Student: The target is a sulfotransferase family protein from Actinomycetes.

Target sequence: MTERQPDLLALWCVPRSRSTAFERAMYERGDFLVVHEPFSRVCDFGTAEVAGRTCTGQEQVMAALADAAADRPVFFKDTTDFALDRLAADPAFLKRCRHAAMVRNPRDTVRSHLRMQPDATSAAMGFGHLWDIVSTVTSSGLPMHLVDGDRVAGDPETEMRRYCAAMDIAFLPESLAFRKEPPPSWRATGRWHAGASESSALGAAPAGKGTLPDELERTAAAFERDQLPYYELITAALGRDGDHEPEVP

Starting minibinder: SKLKEMLNEKSKHLLGIDDDIELLRALAKHIRELKRFAKKNPEEKEAVKAAIITLFSIFVAFRKEVARRNQ

This is the structural model for those sequences.
Amino acid sequence: MTERQPDLLALWCVPRSRSTAFERAMYERGDFLVVHEPFSRVCDFGTAEVAGRTCTGQEQVMAALADAAADRPVFFKDTTDFALDRLAADPAFLKRCRHAAMVRNPRDTVRSHLRMQPDATSAAMGFGHLWDIVSTVTSSGLPMHLVDGDRVAGDPETEMRRYCAAMDIAFLPESLAFRKEPPPSWRATGRWHAGASESSALGAAPAGKGTLPDELERTAAAFERDQLPYYELITAALGRDGDHEPEVP
Amino acid sequence: SKLKEMLNEKSKHLLGIDDDIELLRALAKHIRELKRFAKKNPEEKEAVKAAIITLFSIFVAFRKEVARRNQ
């Protein structure tokens, strides 16, 4: 009788990449403990709860995730609007995870982000910080899968099948249909209702889907220019042949 | 070997770039060219993976050194 170690799946996401919908699909599977943005929660609030443990730093989050994964399969996703600079200092944690990165085109992510947070910095758009993770994981000789947020919107089944194959987990077709009850840890009704009731066409295209104000549009163009080289680099490193190729001037 | 020559040329090119945006774009171009080489030469697939890792390591070390100097 041979037992393999339970999976620890890491999804590293630029903000506004559709990662919350992707996480919800992983929750709908029922076979993973799903941990929502534990690194971001430490960054934003000073603490995060990971499988009943209080964490106050990135090292504690990594230890708690690895400890939880000793007992059962764990999936977590996090966003890269800040630097996760302690990951490179823990090669055992990096080796323990199966890694995926999630992106969406920076033209859309930058504008979506600035609509929600007009005072965000260019670094908070997250492509540079995601590239730091990608380069750390791949320079360590570890594989990393790319989830394309634009393709998730257009063909979610194909993208989830590819993700499951890359993570060596079964694809569960029922995971794509969001059921009524979110995880108990997500009982904040506002966020649950937004995900369930607004995931249709209305929630995806709010009244502000047109242009940004002129000064924000100038900021968006500058941020898009800053982020595009990182997006191109991430997709070159992790993408399939022929996908995401830029036009050469 | 052909791959070794490609890696040497690409590494030398990266080390000669001092503009951060130009460096990122050159690295992306080099990775795409190495992947195209692996597609045309499937027996070299694992060697190409190692070559790409080498380029990442050079890039990471170079960026770290530039950041240290600019503090």

All structures and outcomes here are computed predictions, with no binding measured.

The first trial is A28S, in the binder's second helix, where alanine rests against target L233. What happens?

Tutor: Predicted affinity falls sharply, so the starting design remains our reference, the best design so far. The variant has no reliable docked position, so its contacts can't be read. A hydroxyl may be costly to bury against leucine.

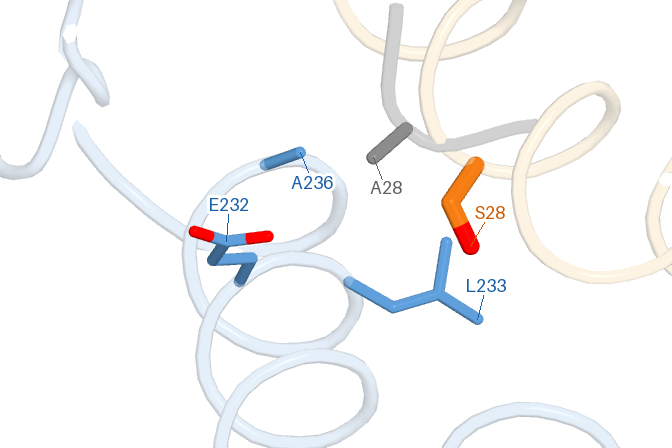
A28S laid onto the earlier design's pose, with the old side chain gray, the new one orange, and target E232, L233 and A236 blue. In every panel, a dashed line is a polar contact in that particular model; the description keeps to bonds found in a majority of the models.

Student: Binder D20, in the same helix, has no consistent contact with the target. What does D20E do?

Tutor: It ranks higher and becomes the reference. E20 forms a hydrogen bond with target Y230, probably because the extra methylene brings the carboxylate within reach.

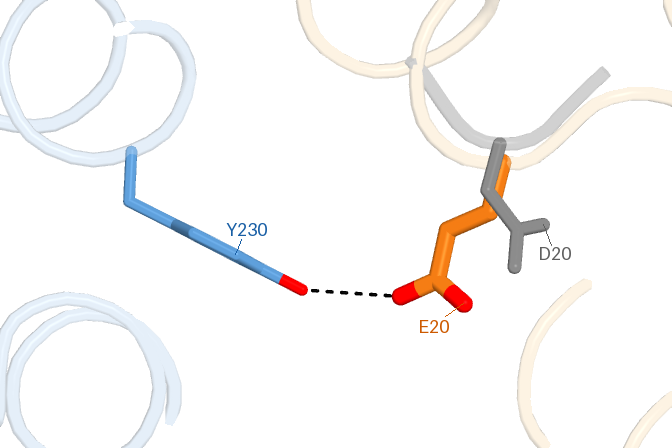
D20E beside target Y230.

Student: And A28V, back at the alanine that meets target L233?

Tutor: It is predicted to weaken binding greatly, and A28 stays. Again the binder's placement is uncertain. Valine is nonpolar, so polarity alone can't explain both results here; added size is a likely common cause.

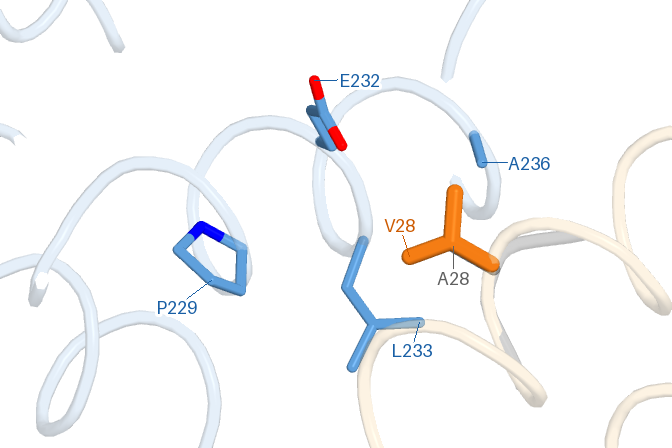
A28V with target P229, E232, L233 and A236.

Student: I21, in the binder's second helix, only grazes target P229. How does I21M fare?

Tutor: It ranks lower, so isoleucine is kept. Methionine sits more fully against P229, but the binder shifts: its L24 leaves P229, its R32 leaves target A236, and its R36 loses a salt bridge to target E245. The local gain seems not to repay those losses.

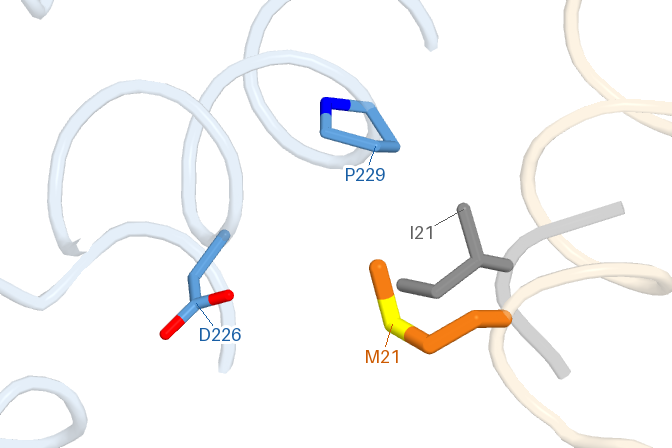
I21M near target D226 and P229.

Student: In the binder's third helix, F56 lies against target W131 and T138. What about F56I?

Tutor: Predicted affinity rises substantially, and the replacement joins E20 in the reference. I56 keeps W131 and meets target S135 instead of T138, while binder L27 gains contact with W131. The smaller, branched side chain may let both helices settle around the tryptophan.

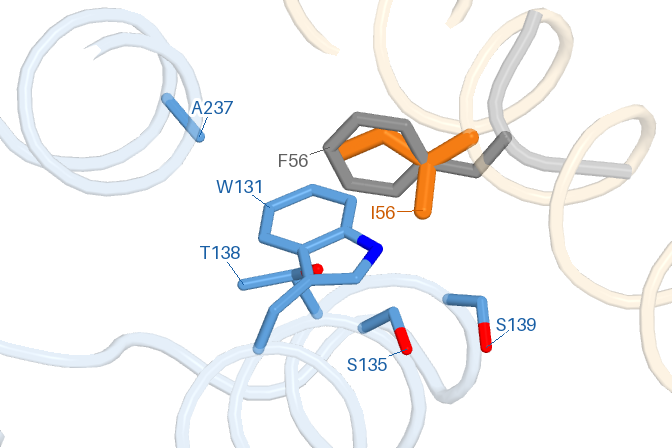
F56I among target W131, S135, T138, S139 and A237.

Student: Binder K35, in the second helix, hydrogen bonds to the backbone of target A236, A237 and G239. What does K35R change?

Tutor: It is expected to hurt, and lysine stays. Arginine holds A236 and A237 but loses G239. The charge is the same, yet a flat guanidinium group probably fits these backbone carbonyls less well than lysine's compact tip.

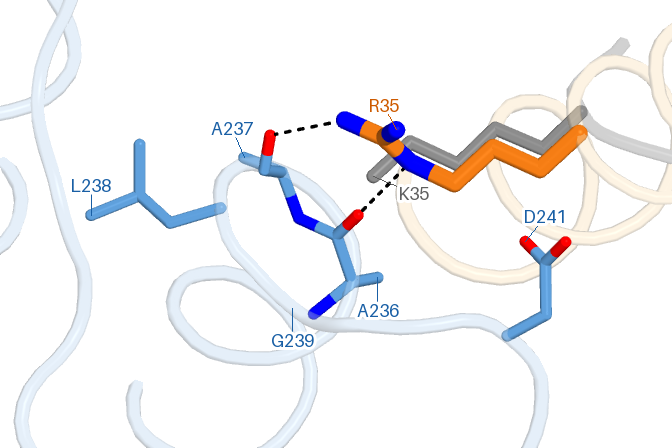
K35R with target A236, A237, L238, G239 and D241.

Student: A helical turn earlier, binder I31 sits against target A236 and A237. How does I31Y compare?

Tutor: It is computed to be unfavorable and is dropped. Tyrosine still touches both alanines, and contacts appear elsewhere, including a salt bridge from binder R25 to target E232. However, binder E20, L24 and I56 lose target Y230, L233 and W131, respectively. The larger ring may nudge the rest of the interface out of place.

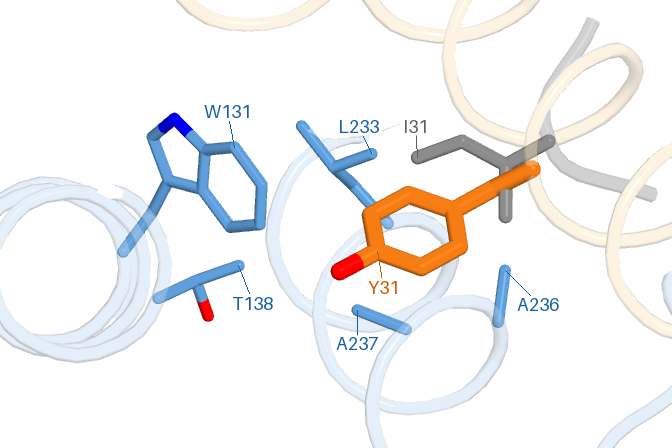
I31Y with target W131, T138, L233, A236 and A237.

Student: R63, in the binder's third helix, makes a salt bridge with target D132. What happens with R63K?

Tutor: Predicted affinity is about the same, and the reference keeps arginine. Lysine preserves the bridge, and binder R32 picks up target P246. Either positive side chain appears to serve.

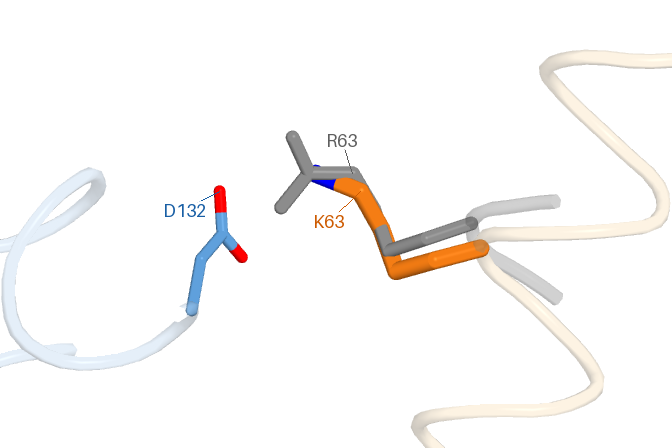
R63K opposite target D132.

Student: What about K35N, at the lysine that bonds to the backbone of target A236, A237 and G239?

Tutor: That ranks far lower, so K35 remains. Asparagine bonds only to A236, and binder L24 loses target P229. Being short and neutral, it probably can't engage the whole carbonyl cluster. As with arginine, an incomplete set of bonds accompanies a lower rank.

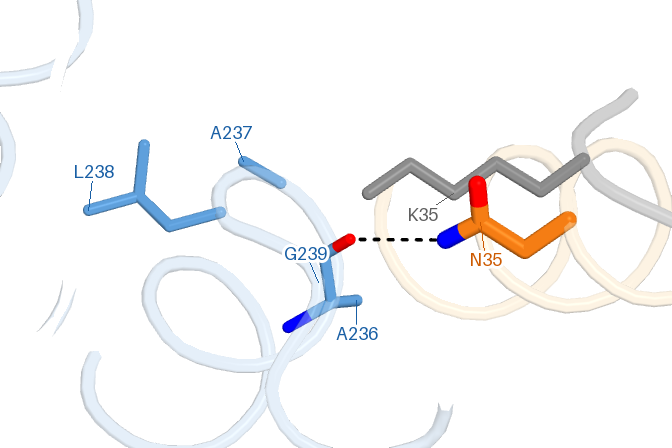
N35 from K35N, shown with target A236, A237, L238 and G239.

Student: And I31F, where the binder's isoleucine meets target A236 and A237?

Tutor: Predicted affinity falls steeply, and I31 is retained. Phenylalanine adds target W131 and L233 to those alanines. Despite some gains elsewhere, binder E20 loses its bond to target Y230, and binder L24 and R25 come off target P229. Both aromatic replacements break that E20 bond, which suggests that bulk here disturbs contacts farther along the helix.

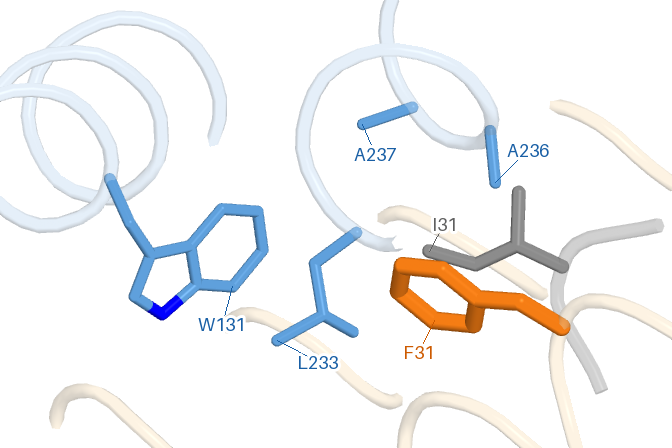
I31F among target W131, L233, A236 and A237.

Student: Binder F59, in the third helix, leans on target W131. What is the effect of F59K?

Tutor: It is expected to hurt badly and isn't carried forward. Lysine finds no stable partner, and binder L27 also loses W131, although binder R32 and I56 gain target P246 and T138. The tryptophan's broad ring likely needs a nonpolar cover that a flexible, charged side chain doesn't supply.

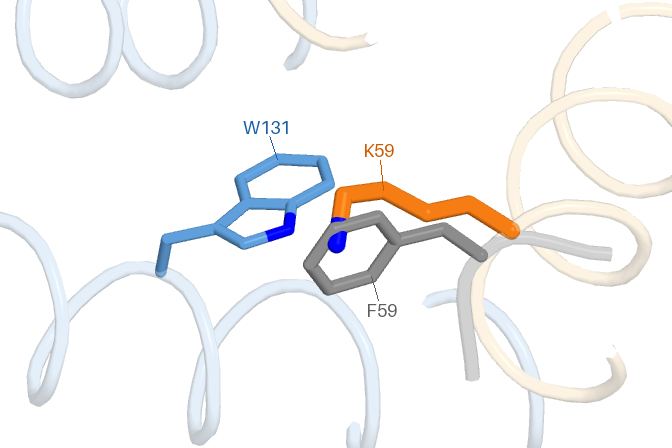
F59K beside target W131.

Student: In that same helix, binder I53 touches target S139. How does I53S do?

Tutor: It is predicted to weaken binding, so isoleucine stays. Serine makes a hydrogen bond to the backbone of target T138, and binder R32 gains target P246. A new hydrogen bond must compete with water, and may be worth less than the packing it replaces.

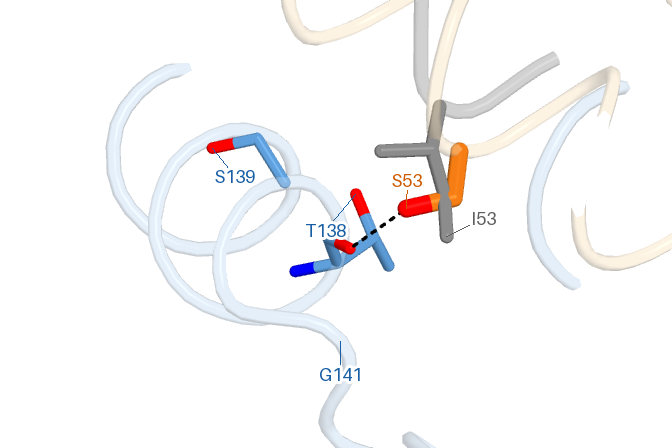
I53S near target T138, S139 and G141.

Student: What does A28I do at the binder's contact with target L233?

Tutor: It ranks lower, leaving the reference unchanged. Isoleucine touches target P229, E232 and L233, but the binder moves. It gains contacts with target A237 and a salt bridge to E232, while its E20, R25 and L27 lose target Y230, P229 and W131. Serine, valine and isoleucine are all larger than alanine, which points to a tight space. The contacts don't explain why the largest costs least, though it is compared with a different reference.

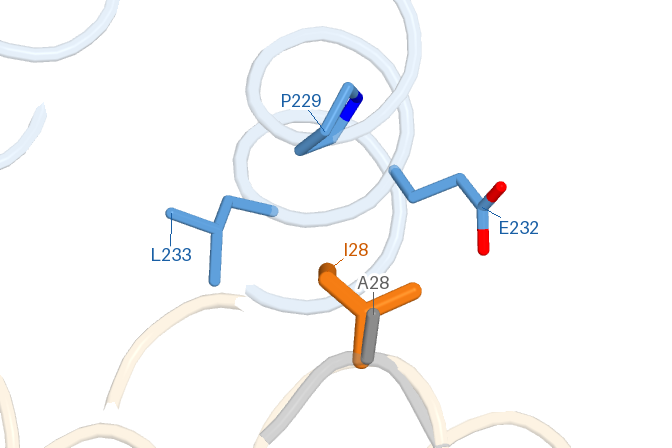
A28I with target P229, E232 and L233, the old binder laid onto the new pose.

Student: L24, in the binder's second helix, nestles against target P229, Y230 and L233. What about L24V?

Tutor: This is computed to be favorable, and V24 enters the reference. Valine keeps all those partners, and binder I21 now reaches Y230. A shorter side chain may let this part of the helix lie closer to the target.

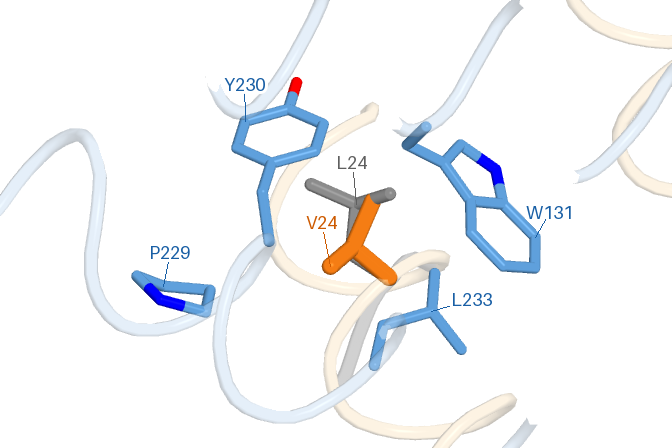
L24V among target W131, P229, Y230 and L233.

Student: Binder E20 hydrogen bonds to target Y230. What follows from E20F?

Tutor: A large fall in predicted affinity, so glutamate is kept. Phenylalanine lies against target P229 and Y230 without the hydrogen bond. Binder D18 and I21 gain target R225, but binder I21 and V24 lose Y230, and binder L27 loses target W131. The ring seems to displace useful neighbors as well as removing a polar anchor.

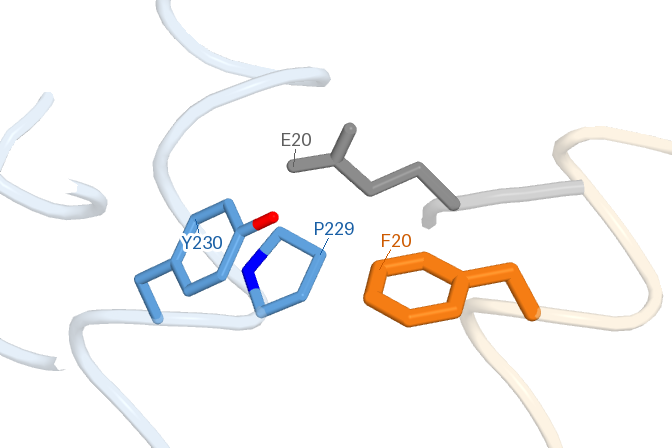
E20F with target P229 and Y230, the old binder laid onto the new pose.

Student: L27, in the binder's second helix, spans target W131 and L233. How does L27I rank?

Tutor: About level with the reference, which keeps leucine. Isoleucine holds L233 but lets go of W131. That contact may be dispensable while binder I56 and F59 cover the tryptophan.

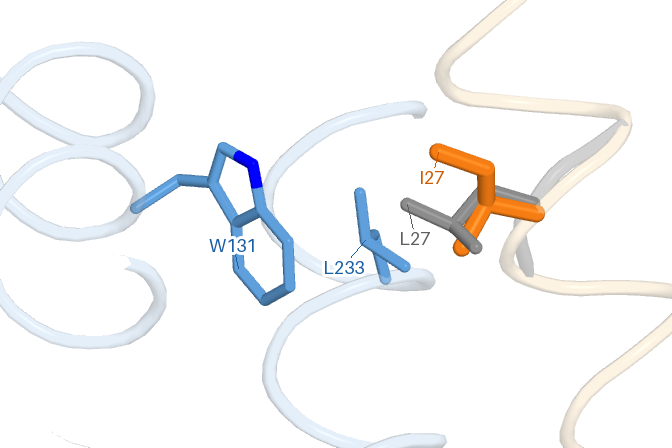
L27I with target W131 and L233.

Student: Farther along that helix, binder K39 just brushes target D241. And K39R?

Tutor: Predicted affinity is essentially unchanged, and lysine stays. Arginine makes only a glancing contact with target E245, so this position probably contributes little with either residue.

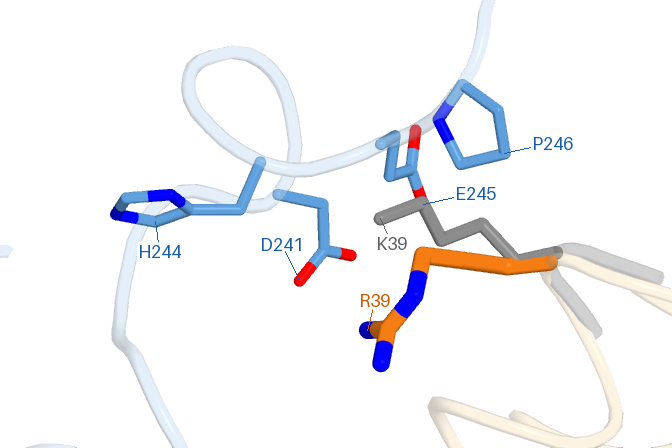
K39R near target D241, H244, E245 and P246.

Student: Which design ranks highest overall?

Tutor: The one carrying D20E, F56I and L24V. It ranks far above the start, and its interface is predicted with confidence.

Final sequence: SKLKEMLNEKSKHLLGIDDEIELVRALAKHIRELKRFAKKNPEEKEAVKAAIITLISIFVAFRKEVARRNQ

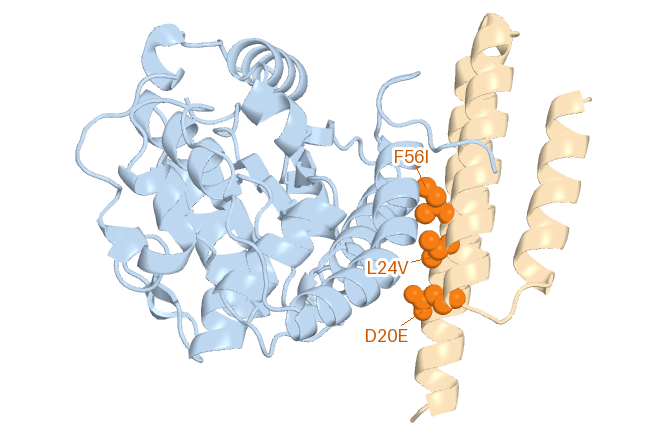
The final complex, with the target pale blue, the binder pale orange, and the side chains that differ from the start as orange spheres.

Student: So what does this target want from a binder?

Tutor: The predictions favor compact nonpolar side chains along the binder's second helix: V24 against target P229, Y230 and L233, a small A28 against L233, and I31 against target A236 and A237. From the third helix, they favor I56 and F59 on target W131, with I53 on target S139.

Around that core, they favor polar groups with suitable reach: binder E20 for target Y230, and binder K35 for the backbone of target A236, A237 and G239. Arginine or lysine serves at binder position 63, opposite target D132, and binder positions 27 and 39 tolerate the conservative replacements tried.

They argue against enlarging binder position 28, putting methionine at 21 or aromatic rings at 20 or 31, replacing lysine at 35, and trading nonpolar packing for polar groups at 53 or 59. Extra contact at one position often comes with a lower rank when it unsettles the rest of the interface.